# Reading a minibinder's interface with a Mut7-C protein

The target is a bacterial protein containing a Mut7-C RNAse domain. Its site combines an exposed stretch of backbone, a cluster of aromatic and aliphatic side chains, and several positively charged residues.

Target sequence: MRLISNLKFIVDNNVGKLAKWLRIMGYDTLFFNGSDDSGMIAIALAEDRVILTRDTQIIKRRVVTRGQLKAILIQSDEPERQMRQVIDSLNLDWQFKSFTICLECNQPLVERSKQQVKDLVPPYVFKTQSQYMECPACHRIYWRGTHWQAMTKKLGKFTKS

The binder is a helical miniprotein of 63 residues, with this starting sequence: MEELIEEFERLVVEAGKVYNLFFNENKGKYYAFKEAARKGDIERAKRLIRELIRKLKELMEEY

All structures here are computer models, and the effects on binding are predicted from them rather than measured. Each variant is made from, and compared with, the baseline, meaning the best design up to that point.

## Helix 3 and the tail

True or false: M60F changes predicted binding very little. False; it deteriorates sharply. The binder's Met60, in helix 3, lies against target His147 and hydrogen-bonds to it through the backbone. The variant has no reliable pose, so its contacts are unknown, but a rigid ring may fit poorly where flexible methionine can adapt.

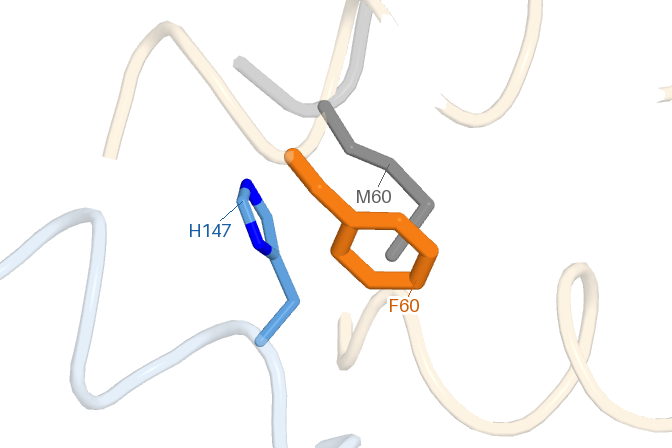
M60F beside target His147, overlaid on the earlier design's pose, with the old side chain gray, the new one orange and the target blue. In every panel, a dashed line is a polar contact in that particular model; only those that persist from model to model count as bonds in the text.

After M60E, does predicted binding go down? Yes, a long way. Again the binder cannot be placed with confidence. Glutamate is flexible, but it brings a charge to the spot where methionine rests on target His147. Together, the two replacements suggest a preference for a side chain that is both pliable and nonpolar.

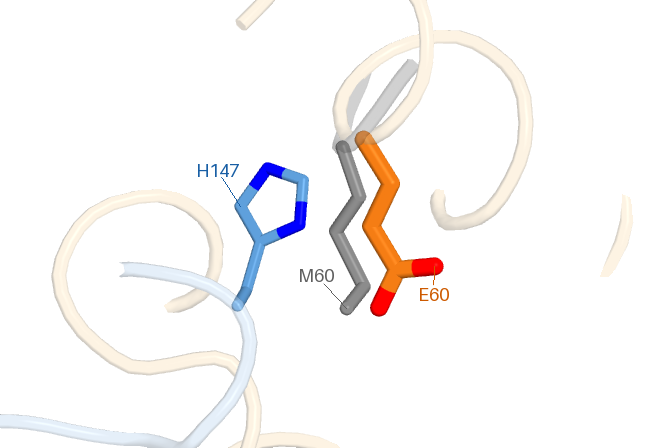
M60E beside target His147, overlaid on the earlier pose.

Does E62D+Y63S reduce the binder's predicted hold on the target? Yes, greatly. In the baseline, binder Glu62 forms a salt bridge with target Lys17, while the terminal Tyr63 covers target Lys20, Trp21 and Ile24. No dependable pose emerges for the variant. Serine could hardly cover the same surface, although this pair alone cannot show which replacement is responsible.

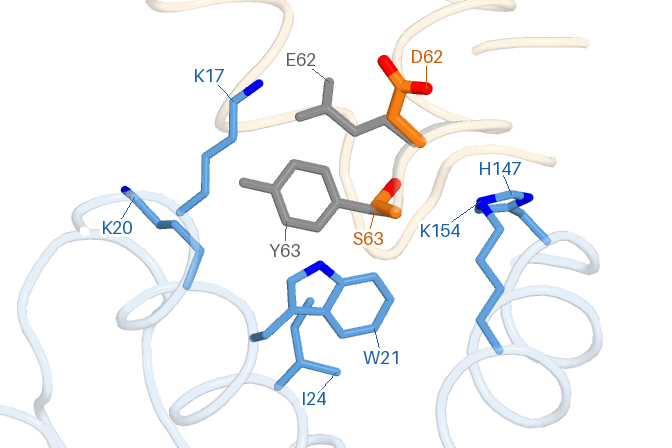
E62D+Y63S overlaid on the earlier pose, with target Lys17, Lys20, Trp21, Ile24, His147 and Lys154.

## Contacts across the three helices

Does E14Y+L21R make the binder stickier in the model? No, it is predicted to be far less sticky. Binder Glu14, in helix 1, pairs its backbone with that of target Thr146 and His147. Binder Leu21, in helix 2, touches target Lys20 and Leu103. Arginine might be unwelcome beside that lysine, but with two replacements and an uncertain pose, the cause stays open.

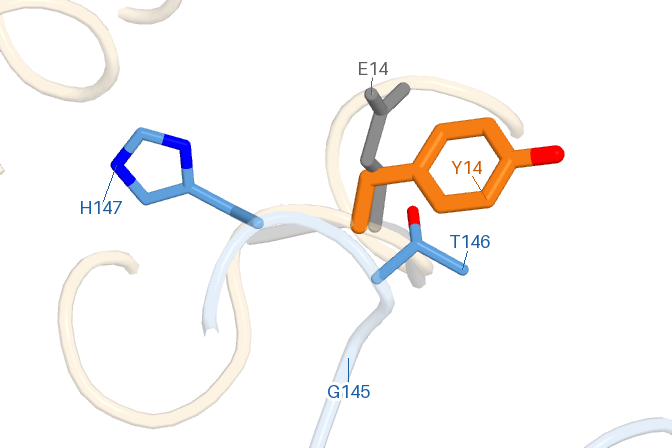
E14Y overlaid on the earlier pose, with target Gly145, Thr146 and His147.

What would you expect from V13A? Expect stronger binding, probably. Binder Val13, in helix 1, touches target Tyr124 and Val125. Alanine keeps the Tyr124 contact and the backbone hydrogen bond to target Trp143. Elsewhere, binder Arg10 reaches target Tyr124 and binder Asn24 meets target Glu104, while binder Val12 leaves Tyr124 and binder Lys17 loses its bond to the backbone of target Ile101. The smaller side chain may let the helix settle differently, though these exchanges offer no clear explanation. V13A joins the baseline.

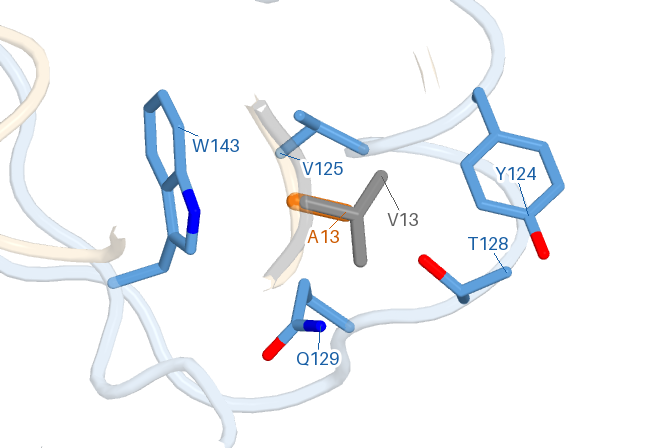
V13A with target Tyr124, Val125, Thr128, Gln129 and Trp143.

True or false: E62Q makes little difference to computed binding. False; it deteriorates. Binder Glu62 has a salt bridge with target Lys17 and a backbone hydrogen bond to target Lys154. Glutamine makes only a hydrogen bond to that Lys17, and binder Asn24 also loses contact with target Glu104. Since glutamine and glutamate are similar in size, the missing charge is the likely cause.

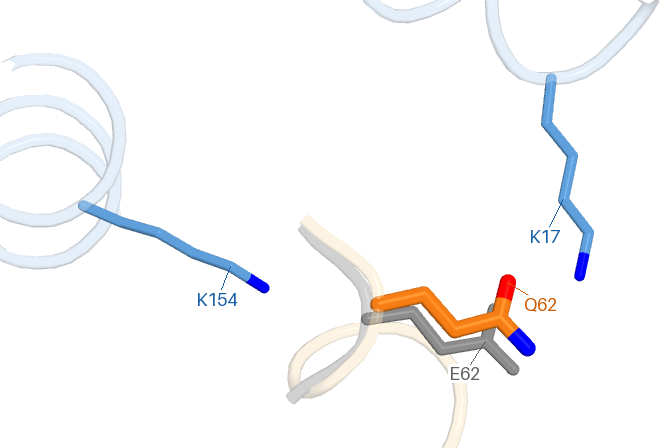
E62Q with target Lys17 and Lys154.

Does predicted binding fall after A13Y? Yes, steeply. Binder Ala13 sits against target Tyr124 with its backbone bonded to target Trp143. The tyrosine variant yields no trustworthy arrangement, perhaps because such a large ring keeps this part of helix 1 from approaching closely.

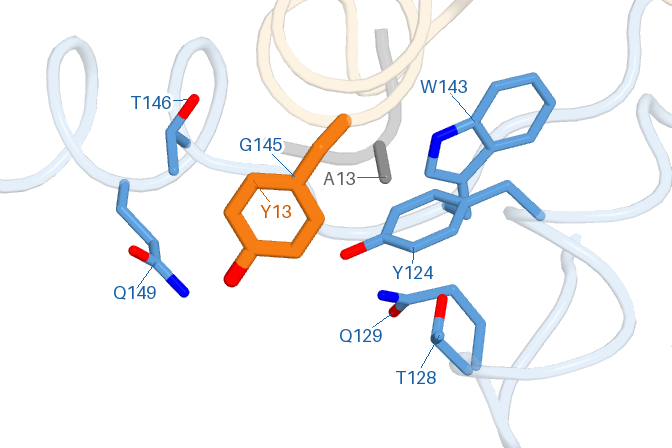
A13Y with target Tyr124, Thr128, Gln129, Trp143, Gly145, Thr146 and Gln149.

Does N20I+Y63D loosen the modelled hold? Yes, severely. Binder Asn20 lies against target Arg140 and Tyr142 and hydrogen-bonds to the backbone of Ile141, which an isoleucine side chain cannot do. Aspartate at binder position 63 would offer a charge to target Trp21 and Ile24 in place of a ring. Either could matter, and the variant's pose is too uncertain to say more.

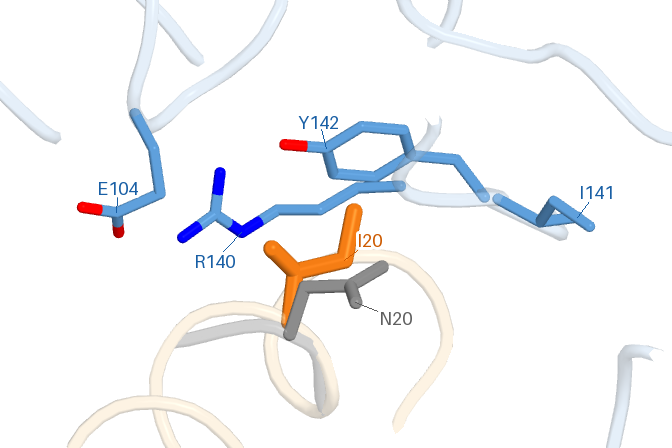
N20I overlaid on the earlier pose, with target Glu104, Arg140, Ile141 and Tyr142.

Is the binder predicted to be stickier with E9D+L21F? No, about equally sticky. Binder Asp9 touches target Tyr124 as glutamate does, and binder Phe21 adds target Ile24 to leucine's contacts with Lys20 and Leu103. Binder Lys17 regains its bond to target Ile101, but binder Asn20 and Asn24 lose theirs to target Ile141 and Arg140, respectively. Gains and losses may cancel, and the baseline stands.

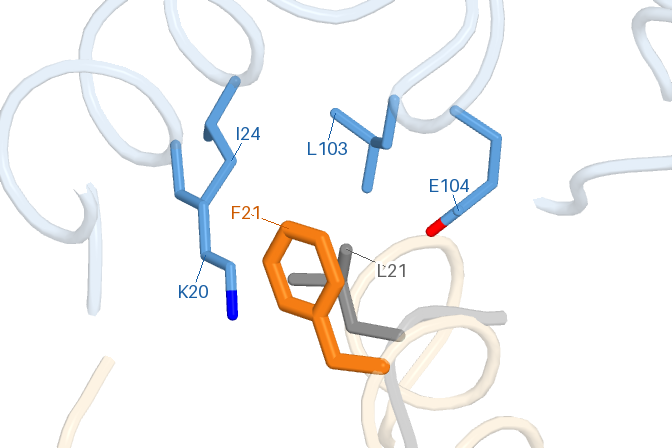
L21F with target Lys20, Ile24, Leu103 and Glu104.

What should you expect from R10F+M60H? Most likely, much weaker binding. The baseline sets binder Arg10 against target Tyr124 and binder Met60 against target His147, while the variant finds no convincing position. Another ring at position 60 echoes M60F, but a contribution from R10F cannot be excluded.

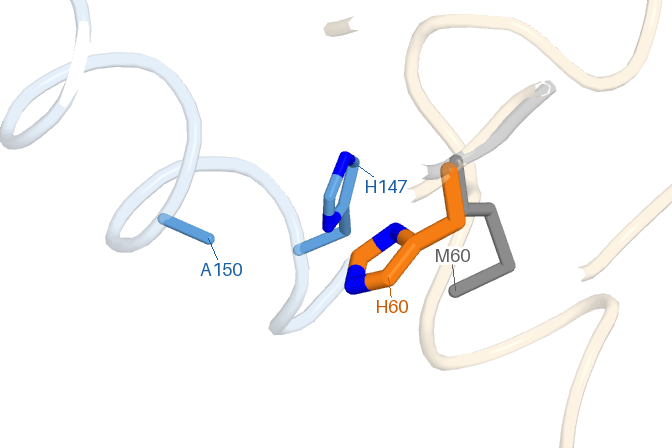
M60H overlaid on the earlier pose, with target His147 and Ala150.

## Helix 1 and the adjoining loop

True or false: R10K+K17Y leaves predicted binding nearly unchanged. False; it improves greatly. Binder Lys10 keeps arginine's contact with target Tyr124. In the loop after helix 1, the baseline's Lys17 lies among target Ile24, Ser98, Leu103, Tyr142 and Met151, a largely nonpolar setting for a charge. Tyrosine exchanges the Ser98 and Met151 contacts for Phe99 and Trp148, and hydrogen-bonds to the backbone of target Ile101. Its own backbone pairs with target Arg144 as well as Trp143.

Binder Leu21 also gains target Glu104, while binder Glu9 leaves target Tyr124 and binder Val12 loses its bond to target Trp143. Filling an aromatic pocket with a ring is a plausible source of the gain, though neither replacement is tested alone. Both enter the baseline.

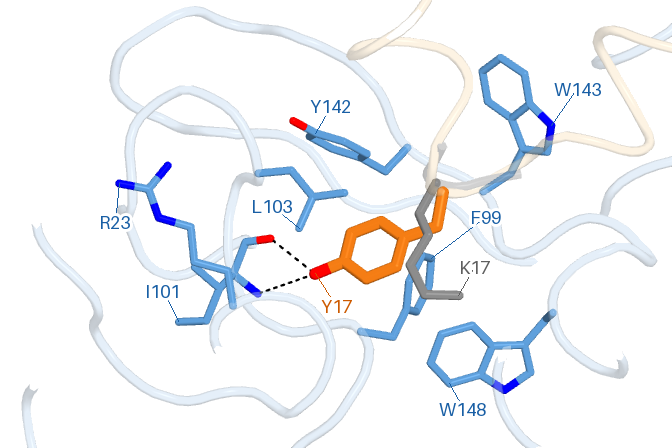
K17Y with target Arg23, Phe99, Ile101, Leu103, Tyr142, Trp143 and Trp148.

After A13I, does computed binding drop? No, it stays level. In this baseline, binder Ala13 touches target Tyr124 and Val125. Isoleucine adds Thr128 and preserves the backbone bond to Trp143, while binder Glu9 and Val12 take over from Lys10 against target Tyr124. There seems to be room for a branched side chain but little reward, so alanine stays.

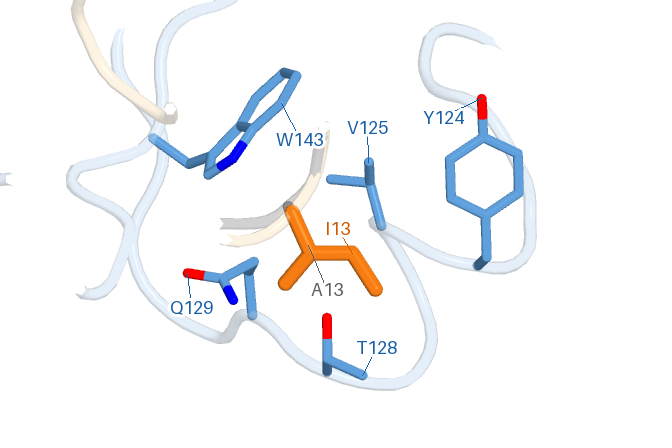
A13I with target Tyr124, Val125, Thr128, Gln129 and Trp143.

Does G16W+Y17M weaken the predicted hold? Yes, by a wide margin. Binder Gly16 only grazes the target, whereas tryptophan spreads over a surface that includes target Ile24, Phe99 and Trp148, all partners of the baseline's Tyr17. Binder Met17 still touches target Phe99, Leu103 and Tyr142, but lacks the hydrogen bonds to Ile101, Trp143 and Arg144. Losing glycine's flexibility, tyrosine's ring or both may distort the loop, and the added nonpolar contact apparently cannot compensate.

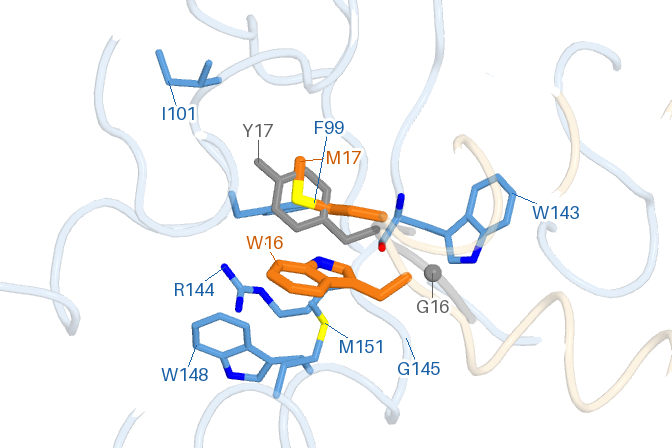
G16W+Y17M with target Phe99, Ile101, Trp143, Arg144, Gly145, Trp148 and Met151.

## The pocket and its surroundings

Does E62D make the modelled binder stickier? No, about equally sticky. Aspartate at binder position 62 preserves the salt bridge with target Lys17 and also rests against it. Set beside E62Q, this suggests that charge matters more than length. It also points to Y63S as the likelier problem in E62D+Y63S, although the baseline has since changed. Glutamate is retained.

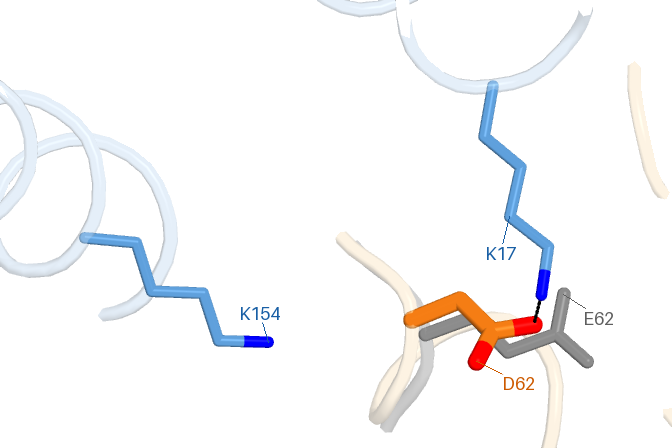
E62D with target Lys17 and Lys154.

What would you expect if K10M+A15I were applied? Expect roughly unchanged binding. Binder Met10 has no lasting contact where lysine touches target Tyr124, but binder Glu9 returns to that ring. At binder position 15, isoleucine skims target Arg144 and His147 just as alanine does, and nearby Val12 loses contact with target Trp143. Neither replaced side chain appears essential, and the pair is not carried forward.

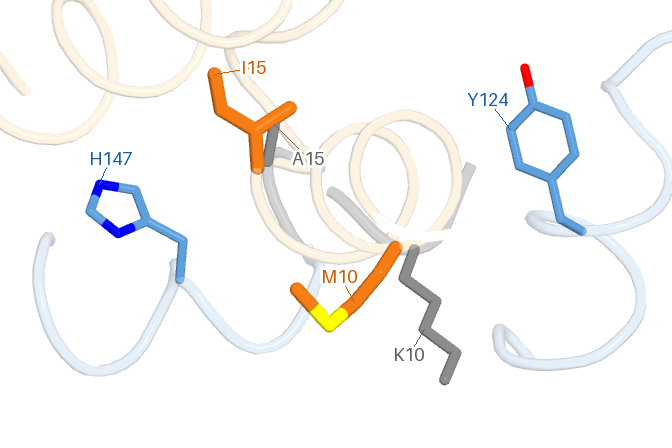
K10M+A15I with target Tyr124 and His147.

True or false: Y19L hardly alters predicted binding. False; it worsens. Both side chains reach target Trp143 from helix 2. With leucine, however, binder Val12 loses that tryptophan, and binder Asn20 loses both its contact with target Tyr142 and its bond to target Ile141. The broad tyrosine ring may help keep its neighbours aligned.

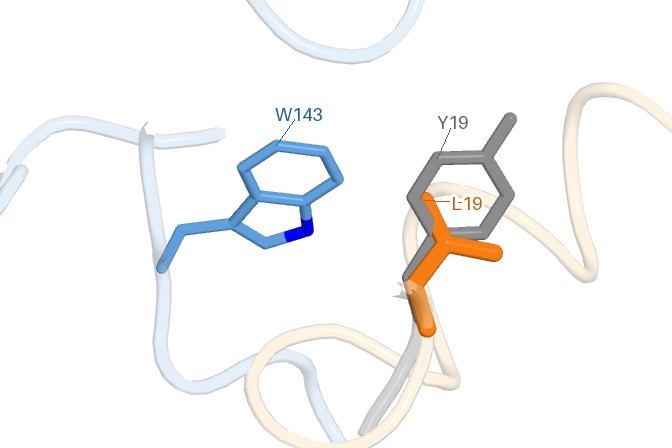
Y19L with target Trp143.

Does Y17F bring computed binding down? No, it holds level. Binder Phe17 keeps the same pocket partners and the backbone pairing with target Trp143 and Arg144. Only the hydrogen bond to target Ile101 disappears, along with the hydroxyl, which suggests that the ring supplies most of this side chain's value. Tyrosine remains in the baseline.

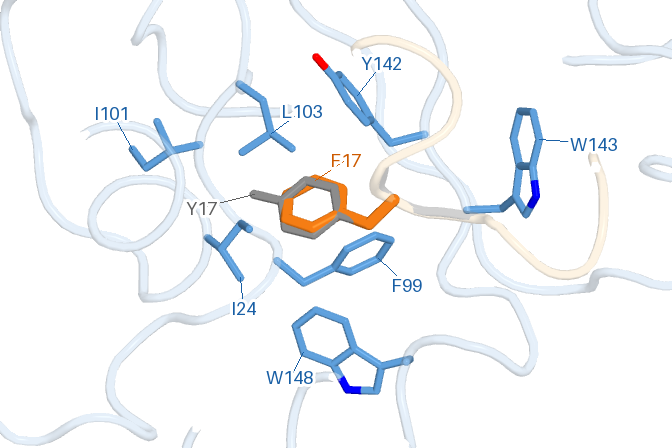
Y17F with target Ile24, Phe99, Ile101, Leu103, Tyr142, Trp143 and Trp148.

Does A15Q reduce how well the binder is predicted to hold on? Yes, it does. Glutamine, like alanine, only brushes target Arg144 and His147, so direct contacts do not explain the decline. Binder Tyr17 loses its backbone bond with target Arg144, and binder Ala13 leaves target Val125, although binder Glu9 and Val12 gain interactions. Since isoleucine is tolerated alongside K10M, glutamine's polarity or reach may be what unsettles the loop.

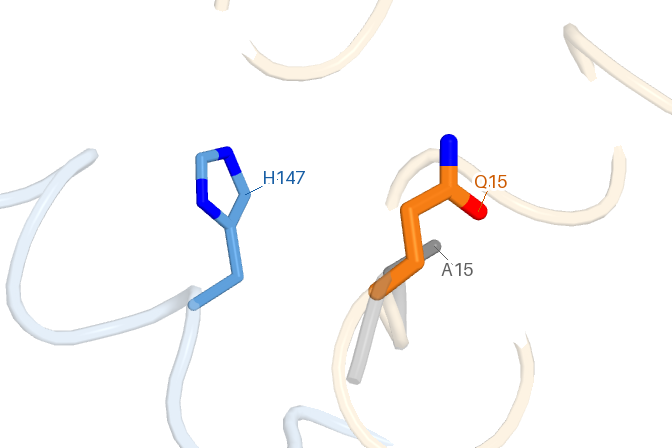
A15Q with target His147.

Does A13V give a stickier binder in the prediction? No, it is about as sticky as the baseline. Valine keeps alanine's contacts with target Tyr124, Val125 and Trp143, while binder Glu9 and Val12 replace Lys10 against that tyrosine. Alanine's earlier advantage thus seems to depend on the surrounding sequence, fading once R10K+K17Y is present. The baseline is unchanged.

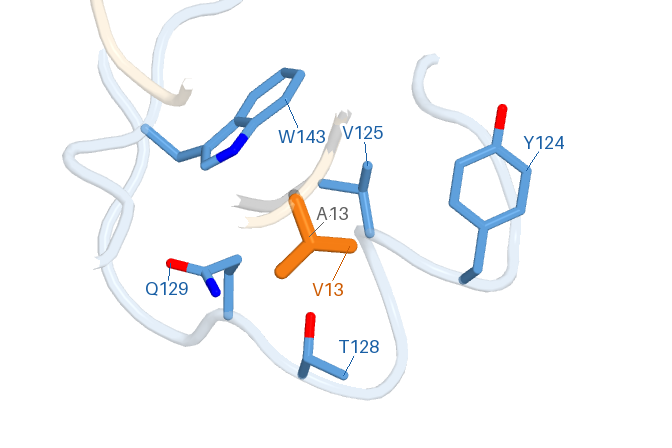
A13V with target Tyr124, Val125, Thr128, Gln129 and Trp143.

## The whole interface

The best design overall carries R10K+V13A+K17Y. It is predicted to bind far better than the starting design, and its interface is modelled with confidence.

Final sequence: MEELIEEFEKLVAEAGYVYNLFFNENKGKYYAFKEAARKGDIERAKRLIRELIRKLKELMEEY

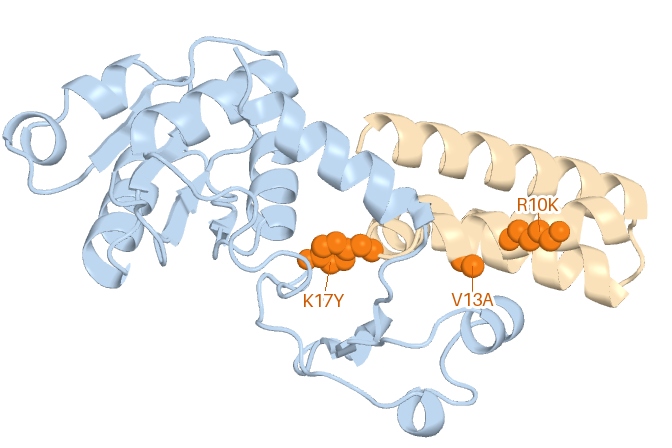
The whole final complex, with the target pale blue, the binder pale orange and the side chains that differ from the start as orange spheres.

The predictions favor an aromatic ring, tyrosine or phenylalanine, at binder position 17, in the pocket formed by target Ile24, Phe99, Leu103, Tyr142 and Trp148. Around it, the backbone of binder residues 13, 14 and 17 hydrogen-bonds to target Trp143, Arg144, Thr146 and His147. This arrangement is compatible with alanine, valine or isoleucine at binder position 13, a nonpolar residue at 15 and glycine at 16.

On the binder's helix 2, tyrosine is preferred to leucine at position 19, and the best design keeps Asn20 bonded to the target's strand, with a hydrophobic residue at 21. At the binder's far end, the predictions favor methionine at 60, a negative charge at 62 facing target Lys17, and probably tyrosine at 63, which is only ever replaced as part of a pair.

The binder replacements to avoid, by these predictions, are tyrosine at 13, glutamine at 15, a ring or an acid at 60, loss of the charge at 62, and added bulk in the loop that comes at the cost of its backbone hydrogen bonds.